Mutating a minibinder against a bacterial ABM domain-containing protein

Target, a bacterial ABM domain-containing protein: MGWIEAVHLRAYSRLERDEAVSAFHQLTAPDHEKDLGGIELFRDIALDNDLCVCIHWRGEAPRRGKSNLGLQLAAAFSEFGQINYSVWTREGRVASKARSTHGKGAI

Starting binder: QKANIKFKDPGIFAKSIQRRLKRNSGEPQLKRIFILAQIVFGIETEEEFKEFIKQILSAKDAEEIKKLLKKQ

In silico complex, binder last:
Amino acid sequence: MGWIEAVHLRAYSRLERDEAVSAFHQLTAPDHEKDLGGIELFRDIALDNDLCVCIHWRGEAPRRGKSNLGLQLAAAFSEFGQINYSVWTREGRVASKARSTHGKGAI
Amino acid sequence: QKANIKFKDPGIFAKSIQRRLKRNSGEPQLKRIFILAQIVFGIETEEEFKEFIKQILSAKDAEEIKKLLKKQ
């Protein structure tokens, strides 16, 4: 079972939005985070200046919530705008019937 | 405590810091910049931060800042 950290950024302007995207492309995952599944960047389809850095973790969510990695990402990306930072664990799942091209790991 | 994030080229952050320092930097701004410098540039002490600030303020662009910080 895994858990997710969402670092939502509302950039101050299009300039800061573009700078945040560029900074994300320069990011490298820490070498010693064995439970880290990945870090992704999403852009809101409707709100051009809204981004979300999504951290995927394997294992159980910590009781305190926020990871050191997530806190550092939130602090760094707060340079570009307002941060809303939240931590999520799965409460349930409804399986999809769609086939995955990468095999059964996603289903 | 410290899985440090790493940016292959932290130039964007250096450029942003330079803009803030040139505009005006009071004590609260310097504290925020110190935290950012610790996270992005690996600055650990106040003496390192003072040198970092001098390098940032003397640089012409982000590439010069990057070169100066590598000599640290």
């Amino acid at each position: 079972m895994g858990w997710i950290e969402a670092v939502h950024l509302r950039a101050y302007s299009r300039l800061e939005r573009d700078e945040a995207v560029s900074a994300f492309h320069q990011l490298t995952a820490p070498d010693h985070e064995k439970d880290l599944g990945g870090i992704e960047l999403f852009r809101d389809i409707a709100l051009d200046n809204d981004l979300c850095v999504c951290i995927h973790w394997r294992g159980e969510a910590p009781r305190r919530g926020k990871s050191n990695l997530g806190l550092q990402l939130a602090a760094a990306f707060s340079e570009f705008g307002q941060i809303n930072y939240s931590v999520w664990t799965r409460e349930g799942r409804v399986a999809s019937k769609a086939r995955s091209t990468h095999g059964k790991g996603a289903i | 405590q410290k899985a440090n994030i790493k940016f292959k080229d932290p130039g964007i952050f250096a450029k942003s810091i330079q803009r803030r320092l040139k505009r005006n930097s009071g004590e609260p701004q310097l504290k925020r910049i110190f935290i950012l410098a610790q996270i992005v540039f690996g600055i650990e002490t106040e003496e390192e931060f003072k040198e970092f600030i001098k390098q940032i303020l003397s640089a012409k662009d982000a590439e010069e800042i990057k070169k100066l910080l590598k000599k640290q």

All structures here are predicted, and every effect on binding is computed from those models, not measured.

1. Problem: Would the binder mutations Gln1→Glu, Ile5→Tyr and Leu36→Asp compromise its hold on the target? Solution: Yes, the predicted hold is far weaker, and the variant has no reliable placement. Gln1 only grazes target Asn68, but Ile5 packs against target Leu27, Leu69, Gln72 and Leu73, and Leu36 against target Ala76 and Glu79. Tyrosine may crowd a largely hydrophobic site, and aspartate may repel Glu79, though neither is tested alone. The starting design remains the current lead.

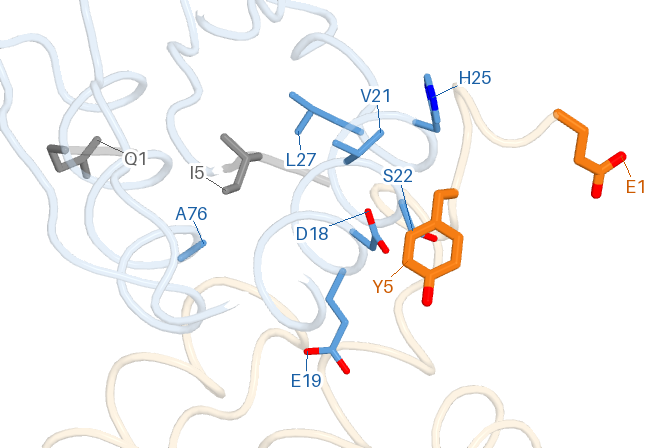
Ile5→Tyr and Gln1→Glu, laid onto the earlier pose near target Glu19, Ser22, Leu27 and Ala76, with old side chains gray, new ones orange and target residues blue. Here and below, any dashes link polar atoms that lie close in one sampled model; some don't hold up in repeat predictions, and the text doesn't count them.

2. Problem: Is Ile17→Lys likely to make the binder stickier? Solution: No, it is predicted to be far less sticky, and is dropped. Ile17, in the binder's first helix, just brushes target Glu79. Lysine might seem a natural partner for that acid, yet the model finds no dependable binding arrangement. So slight a contact does not explain the loss; perhaps isoleucine supports the binder's own fold.

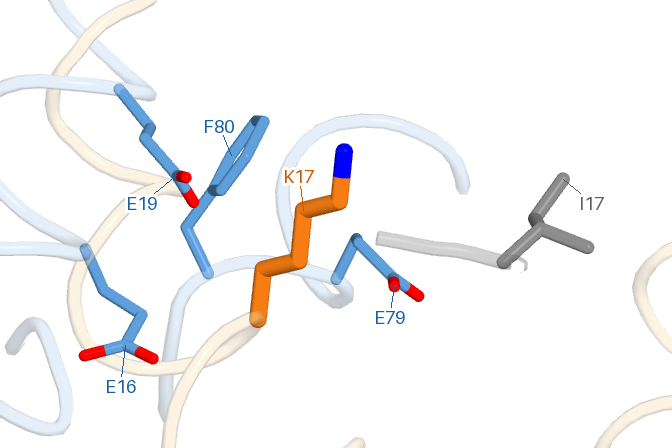
Ile17→Lys, laid onto the earlier pose near target Glu16, Glu19, Glu79 and Phe80.

3. Problem: Could Phe7→Thr with Val40→Met boost affinity? Solution: No, predicted binding falls sharply, with no trustworthy docking, and the current lead stays. Phe7 reaches from the binder's opening loop to target Ala23, Gln26, Leu27, Ala76 and Phe77, while Val40 hardly meets target Ala76. Small, polar threonine probably cannot fill the ring's hydrophobic site, but methionine may share the blame.

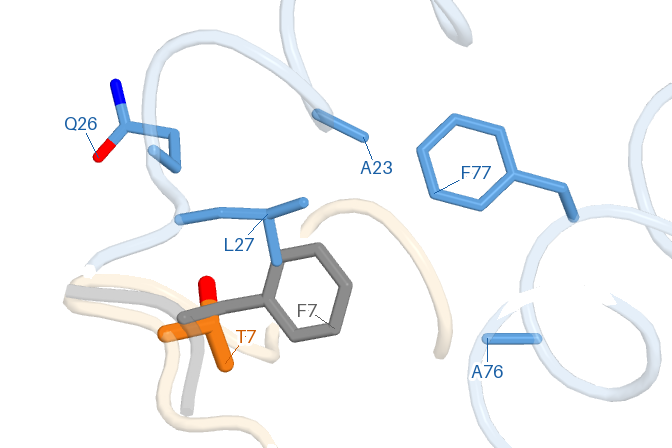
Phe7→Thr with target Ala23, Gln26, Leu27, Ala76 and Phe77.

4. Problem: What's the verdict on Asp9→Lys? Solution: Unfavourable, with weaker predicted binding, so it is not kept. Asp9 rests against target Gln26 where the binder's loop leads into its first helix, and the lysine variant cannot be placed with confidence. A long, positive side chain may suit this junction poorly, since short polar ones often stabilize the start of a helix.

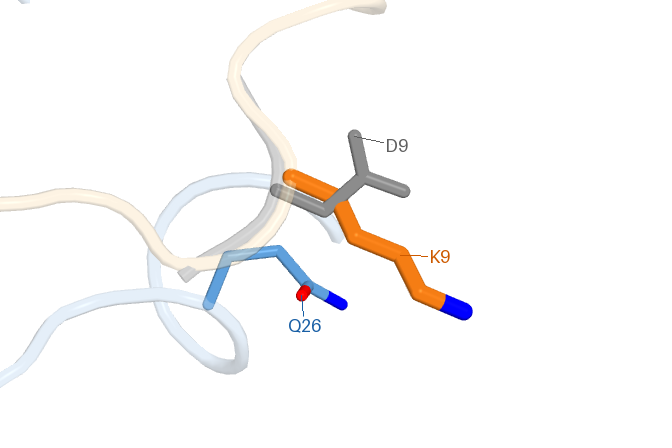
Asp9→Lys with target Gln26.

5. Problem: Would Leu36→Ile loosen the binder's grip? Solution: Unlikely; the predicted grip is much tighter, and this variant becomes the current lead. Leu36, in the second helix, packs against target Ala76 and Glu79, whereas isoleucine retains only Glu79. Elsewhere, the backbone of binder Asn4 gains a hydrogen bond to target Gln72, and binder Ala3 leaves target Glu33. These contacts hardly explain so large a gain, though isoleucine's different branching may seat the helix better.

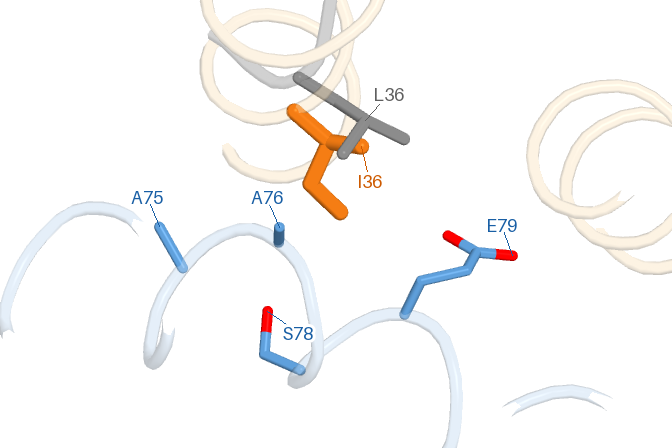
Leu36→Ile with target Ala75, Ala76, Ser78 and Glu79.

6. Problem: Is Asn4→Leu likely to make the binder cling more tightly? Solution: No, predicted binding is about the same, so Asn4 stays. Leucine keeps this loop position's backbone hydrogen bond to target Gln72 and adds packing against target Asn68, Leu69 and Gln72. However, binder Ile5 loses its touch on Leu69 and its own backbone bond to Gln72, and binder Asp9 stops packing against target Gln26. The gains and losses may cancel.

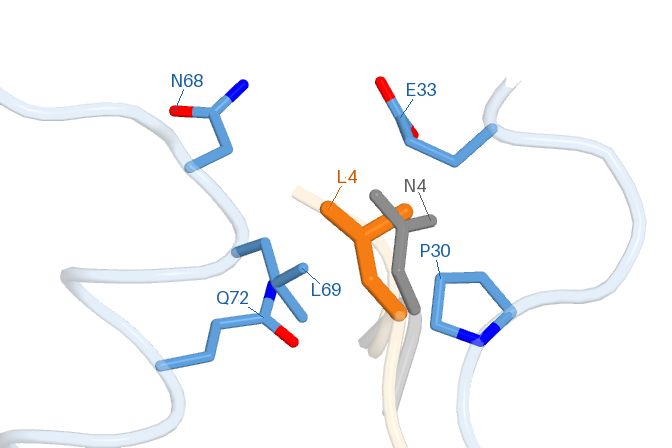
Asn4→Leu with target Asn68, Leu69 and Gln72.

7. Problem: Could Arg32→His, Ile36→Leu and Ile39→Gln together strengthen binding? Solution: No, predicted binding is far weaker, with no credible pose, and the variant is discarded. All three lie in the binder's second helix. In the current lead, Arg32 hydrogen-bonds to target Tyr12 and Ser78, Ile36 packs against target Glu79, and Ile39 against target Gln72. Undoing the earlier gain at position 36 plausibly hurts, but histidine's shorter reach and glutamine's polarity could also matter.

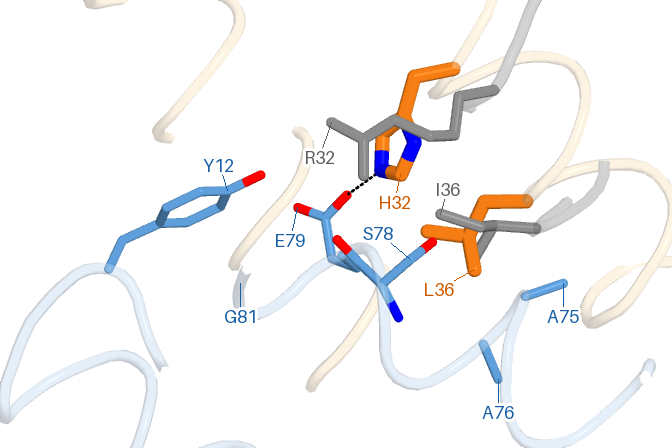
Ile36→Leu and Arg32→His with target Tyr12, Ala76, Ser78 and Glu79.

8. Problem: What's the verdict on Ile12→Val with Arg32→Lys? Solution: Favourable: predicted binding improves, and both mutations enter the current lead. Valine preserves isoleucine's packing against target Glu19 and Ala23. Lysine keeps arginine's hydrogen bond to the backbone of target Ser78 and packs against that residue, while giving up bonds to the side chains of target Tyr12 and Ser78. The backbone of binder Lys6 gains a bond to target Thr28. Slimmer side chains may fit more comfortably, but neither mutation can be credited alone.

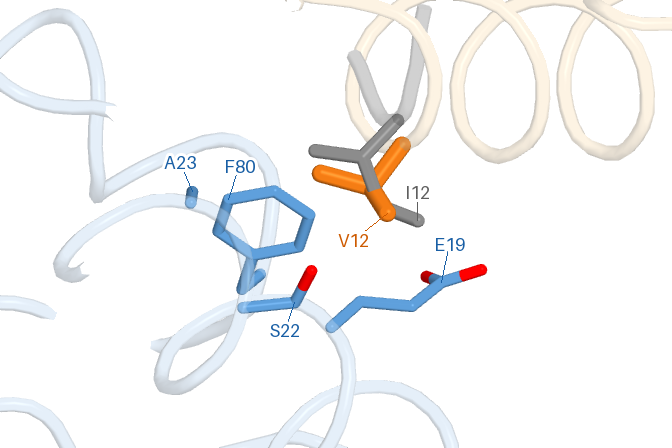
Ile12→Val with target Glu19, Ser22, Ala23 and Phe80.

9. Problem: Would Asp9→Asn weaken the binder's hold? Solution: Unlikely; the modelled hold stays about the same, and Asp9 is retained. Both residues pack against target Gln26 and hydrogen-bond to it through their backbone. Given the earlier lysine result, this position seems to favor a short polar side chain without needing a negative charge.

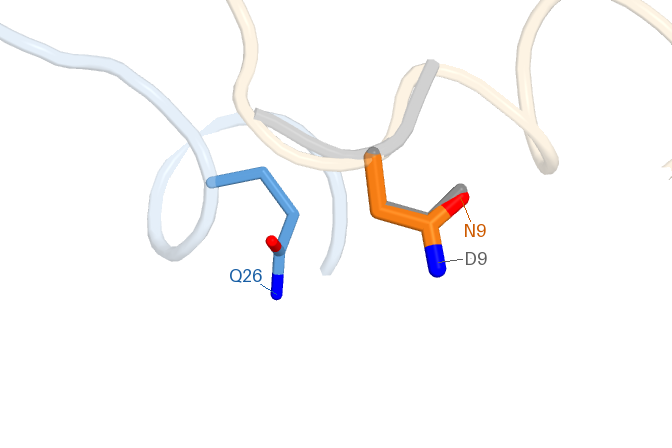
Asp9→Asn with target Gln26.

10. Problem: Is Ala3→Pro likely to make the binder stickier? Solution: No, predicted binding is essentially unchanged, and the current lead stands. Alanine and proline alike only skim target Gln72. Proline restricts the backbone, but this peripheral part of the loop appears to tolerate that.

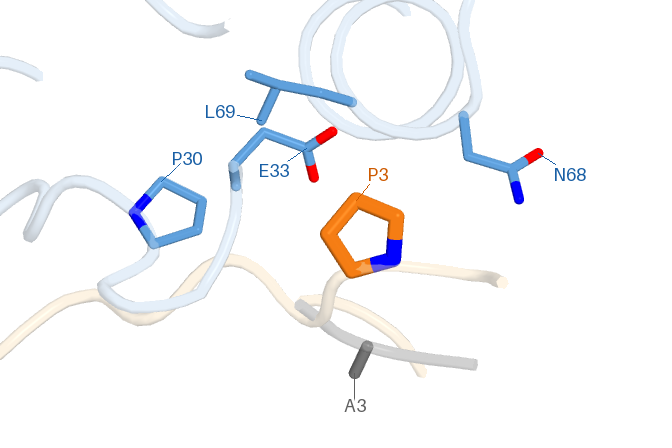
Ala3→Pro, with the old binder laid onto the new pose, near target Pro30, Glu33, Asn68 and Leu69.

11. Problem: Could Asp9→Asn, Glu46→Lys and Lys66→Leu raise affinity? Solution: No, predicted affinity drops steeply, the pose becomes uncertain, and none is kept. Asn9 alone preserves the contacts with target Gln26, so suspicion falls on the other mutations or the combination. Glu46 and Lys66, in the binder's third and fourth helices, have no lasting contact with the target. The interface offers no explanation, though changing their charges might disturb the fold.

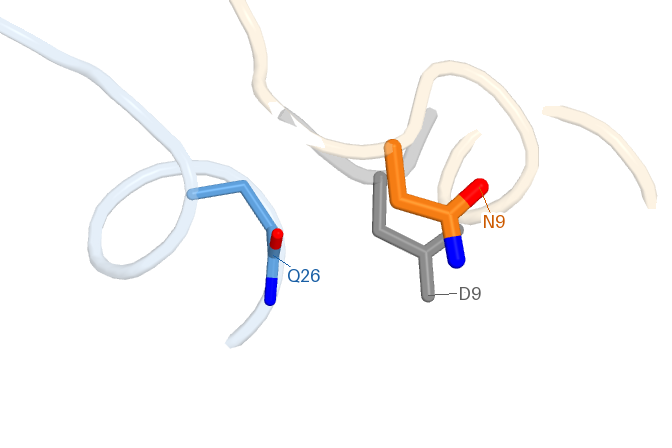
Asp9→Asn with target Gln26.

12. Problem: What's the verdict on Asp9→Asn with Pro28→Ala? Solution: Neutral, with predicted binding about level, so the current lead is unchanged. Asn9 again reproduces aspartate's packing and backbone bond with target Gln26. Binder position 28, in the second helix, stays clear of the target with either residue, which probably explains the tolerance.

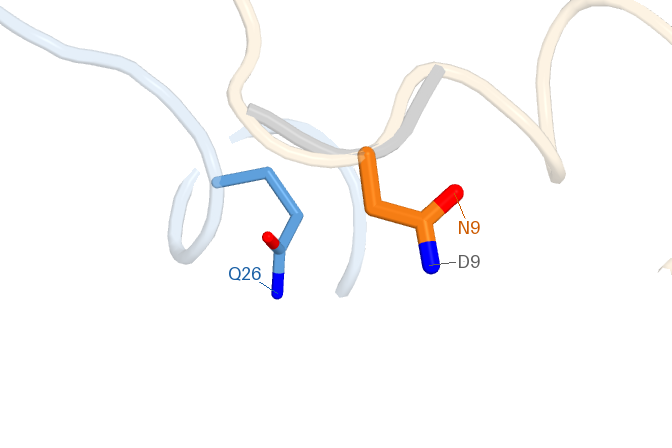
Asp9→Asn beside target Gln26.

13. Problem: Would Arg23→Lys compromise the binder's grip? Solution: Unlikely; the computed grip is much the same, and Arg23 stays. Neither residue at this position in the first helix makes a persistent contact with the target. The swap also preserves the positive charge, so the target probably sees little difference.

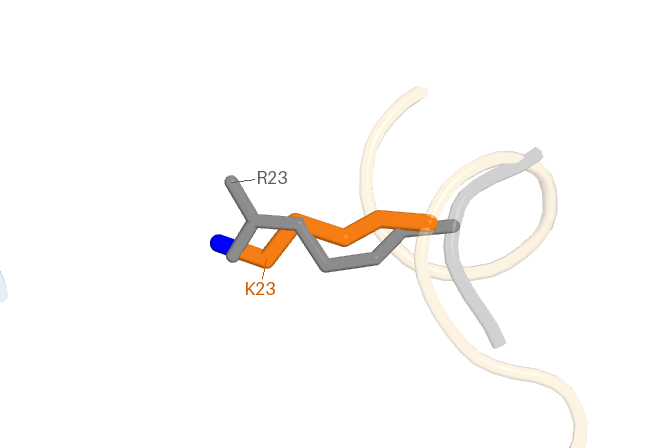
Arg23→Lys, with no target residue near enough to be drawn.

14. Problem: Is Asn4→Leu likely to add stickiness now that the current lead carries Val12 and Lys32? Solution: No, predicted binding again stays level, and the mutation is set aside. Leucine trades asparagine's contact with target Pro30 and side-chain hydrogen bond to target Gln72 for packing against target Asn68, Leu69 and Gln72. Its backbone bond to Gln72 survives, but binder Ile5 loses one to Gln72 and binder Lys6 loses one to target Thr28. Added hydrophobic contact seems to offset lost hydrogen bonding.

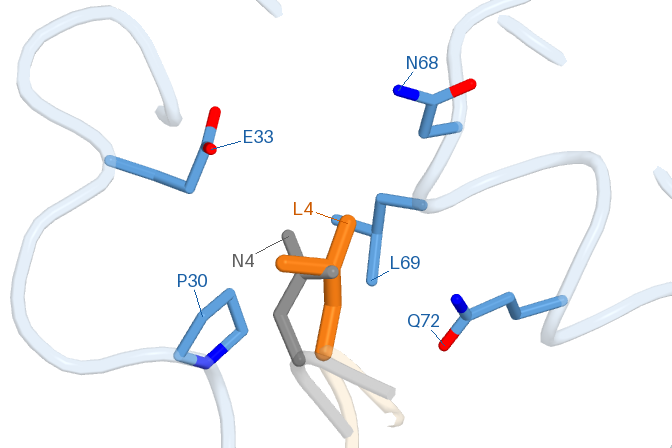
Asn4→Leu with target Pro30, Asn68, Leu69 and Gln72.

15. Problem: Could Ala3→Gln with Phe13→Leu boost binding? Solution: No, predicted binding is greatly reduced, and the variant is dropped. Where Ala3 only grazes target Gln72, glutamine packs against target His32 and Glu33 and makes backbone hydrogen bonds to target Asn68 and Gln72. Binder Val12 and Ile17 also pick up target Ser22 and Glu79, respectively. But Leu13 keeps only target Glu79 and Phe80, losing the ring's contacts with target Ala23 and Ala76. An underfilled hydrophobic site may outweigh the peripheral gains, although the mutations are not separated.

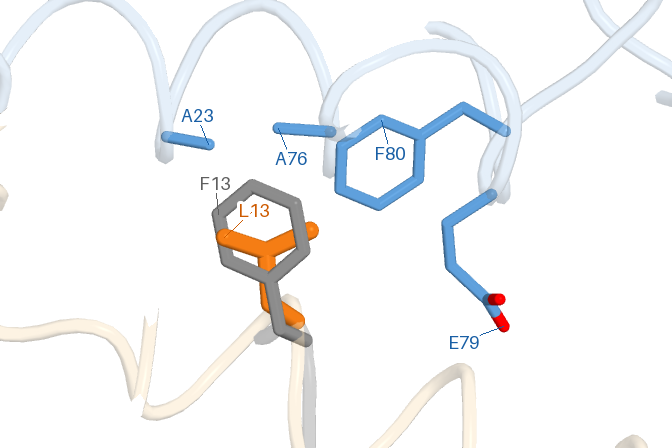
Phe13→Leu with target Ala23, Ala76, Glu79 and Phe80.

16. Problem: What's the verdict on Arg20→Tyr? Solution: Unfavourable, as predicted binding weakens, and the current lead stays. Arg20, in the first helix, forms a salt bridge with target Glu79, whereas tyrosine finds no stable contact. Binder Lys6 also loses a backbone bond to target Thr28. Leaving Glu79 without a polar partner at this position is the likelier cause, since the Lys6 bond also disappears in the neutral Asn4→Leu variant.

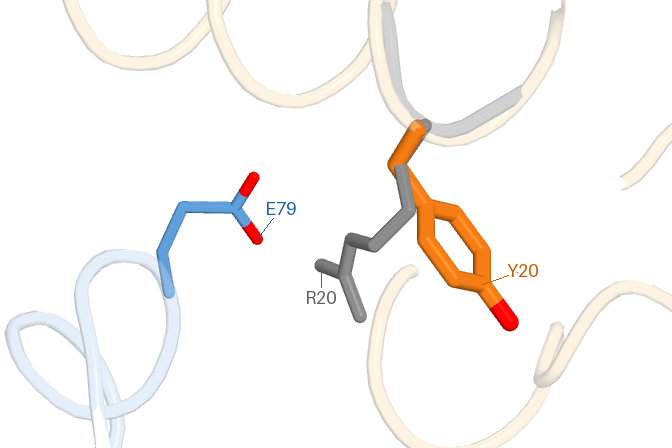
Arg20→Tyr with target Glu79.

17. Problem: Would Lys15→Phe loosen the binder's hold? Solution: Unlikely; the predicted hold hardly moves, and Lys15 is retained. Both side chains merely brush target Glu19 from the first helix, so there seems to be little charge pairing to lose or aromatic packing to gain. Binder Lys6 again sheds a backbone bond to target Thr28, at no evident cost.

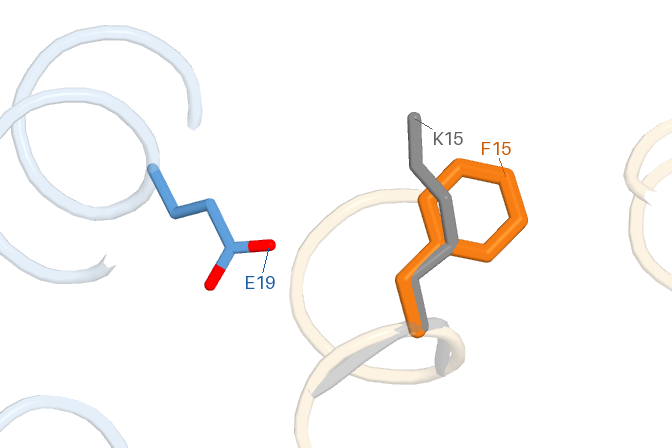
Lys15→Phe with target Glu19.

18. Problem: Are Ala3→Pro, Asn4→Leu and Arg20→His together likely to make the binder stickier? Solution: Yes, it is predicted to be stickier, and all three enter the current lead. Pro3 still only skims target Gln72. Leu4 again packs against target Asn68, Leu69 and Gln72, while binder Ile5 and Lys6 lose the same backbone bonds as before. His20 replaces the salt bridge with hydrogen bonds to target Glu16 and Glu79, packing against both and against target Tyr12. Binder Ile17 also settles against Glu79. Pro3 and Leu4 are each neutral alone, which points toward histidine, but it is never tested separately and the combination may matter.

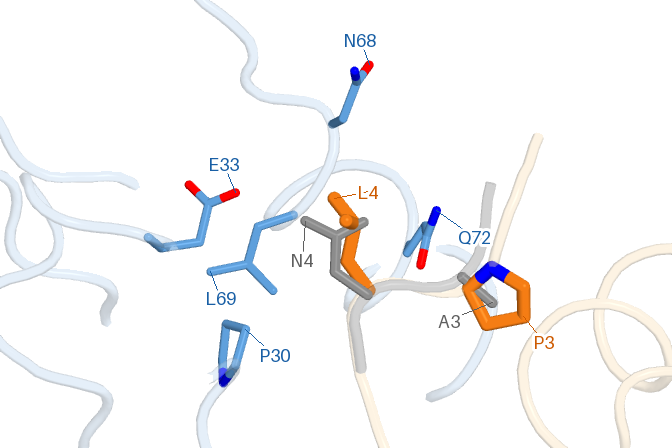
Asn4→Leu and Ala3→Pro with target Pro30, Glu33, Asn68, Leu69 and Gln72.

The best design overall is variant 18, which carries Ala3→Pro, Asn4→Leu, Ile12→Val, Arg20→His, Arg32→Lys and Leu36→Ile. It is predicted to bind far better than the starting design, with a confidently modelled interface.

Final binder: QKPLIKFKDPGVFAKSIQRHLKRNSGEPQLKKIFIIAQIVFGIETEEEFKEFIKQILSAKDAEEIKKLLKKQ

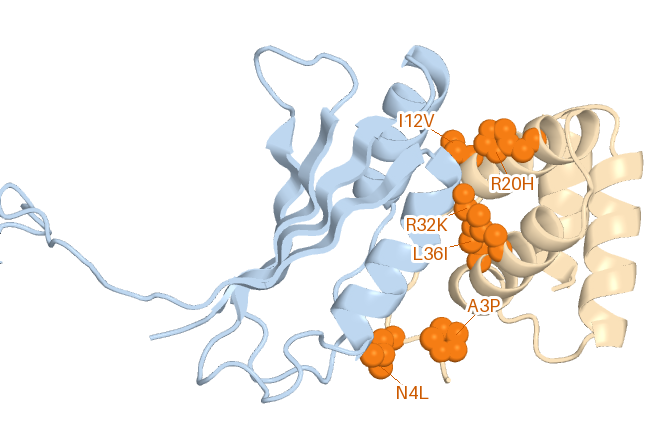
The whole final complex, with the target pale blue, the binder pale orange and the side chains that differ from the start as orange spheres.

What does this target want from a binder? The predictions favor a hydrophobic center: binder Ile5 against target Leu27 and Leu73, and the rings of binder Phe7 and Phe13 against target Ala23 and Ala76, reaching Phe77 and Phe80 respectively. The binder's opening loop adds backbone hydrogen bonds to target Gln26, Thr28 and Gln72, and a short polar residue suits its position 9. Around this center, the models favor isoleucine over leucine at binder position 36, and retain Val12, Ile17 and Ile39.

The target's acidic edge appears to suit hydrogen-bond donors and positive charges in particular places. In the final model, binder Ser16 bonds to target Glu79, binder Arg19 pairs with target Glu16 and Glu19, binder His20 links target Glu16 and Glu79, and binder Lys32 reaches target Tyr12 and Ser78.

The predictions disfavor lysine at binder positions 9 and 17 and tyrosine at 20. On the less certain evidence of combined mutations, they also argue against shrinking Phe7 or Phe13, enlarging Ile5, putting an acid at 36, or assuming that charged residues away from the interface can be changed freely.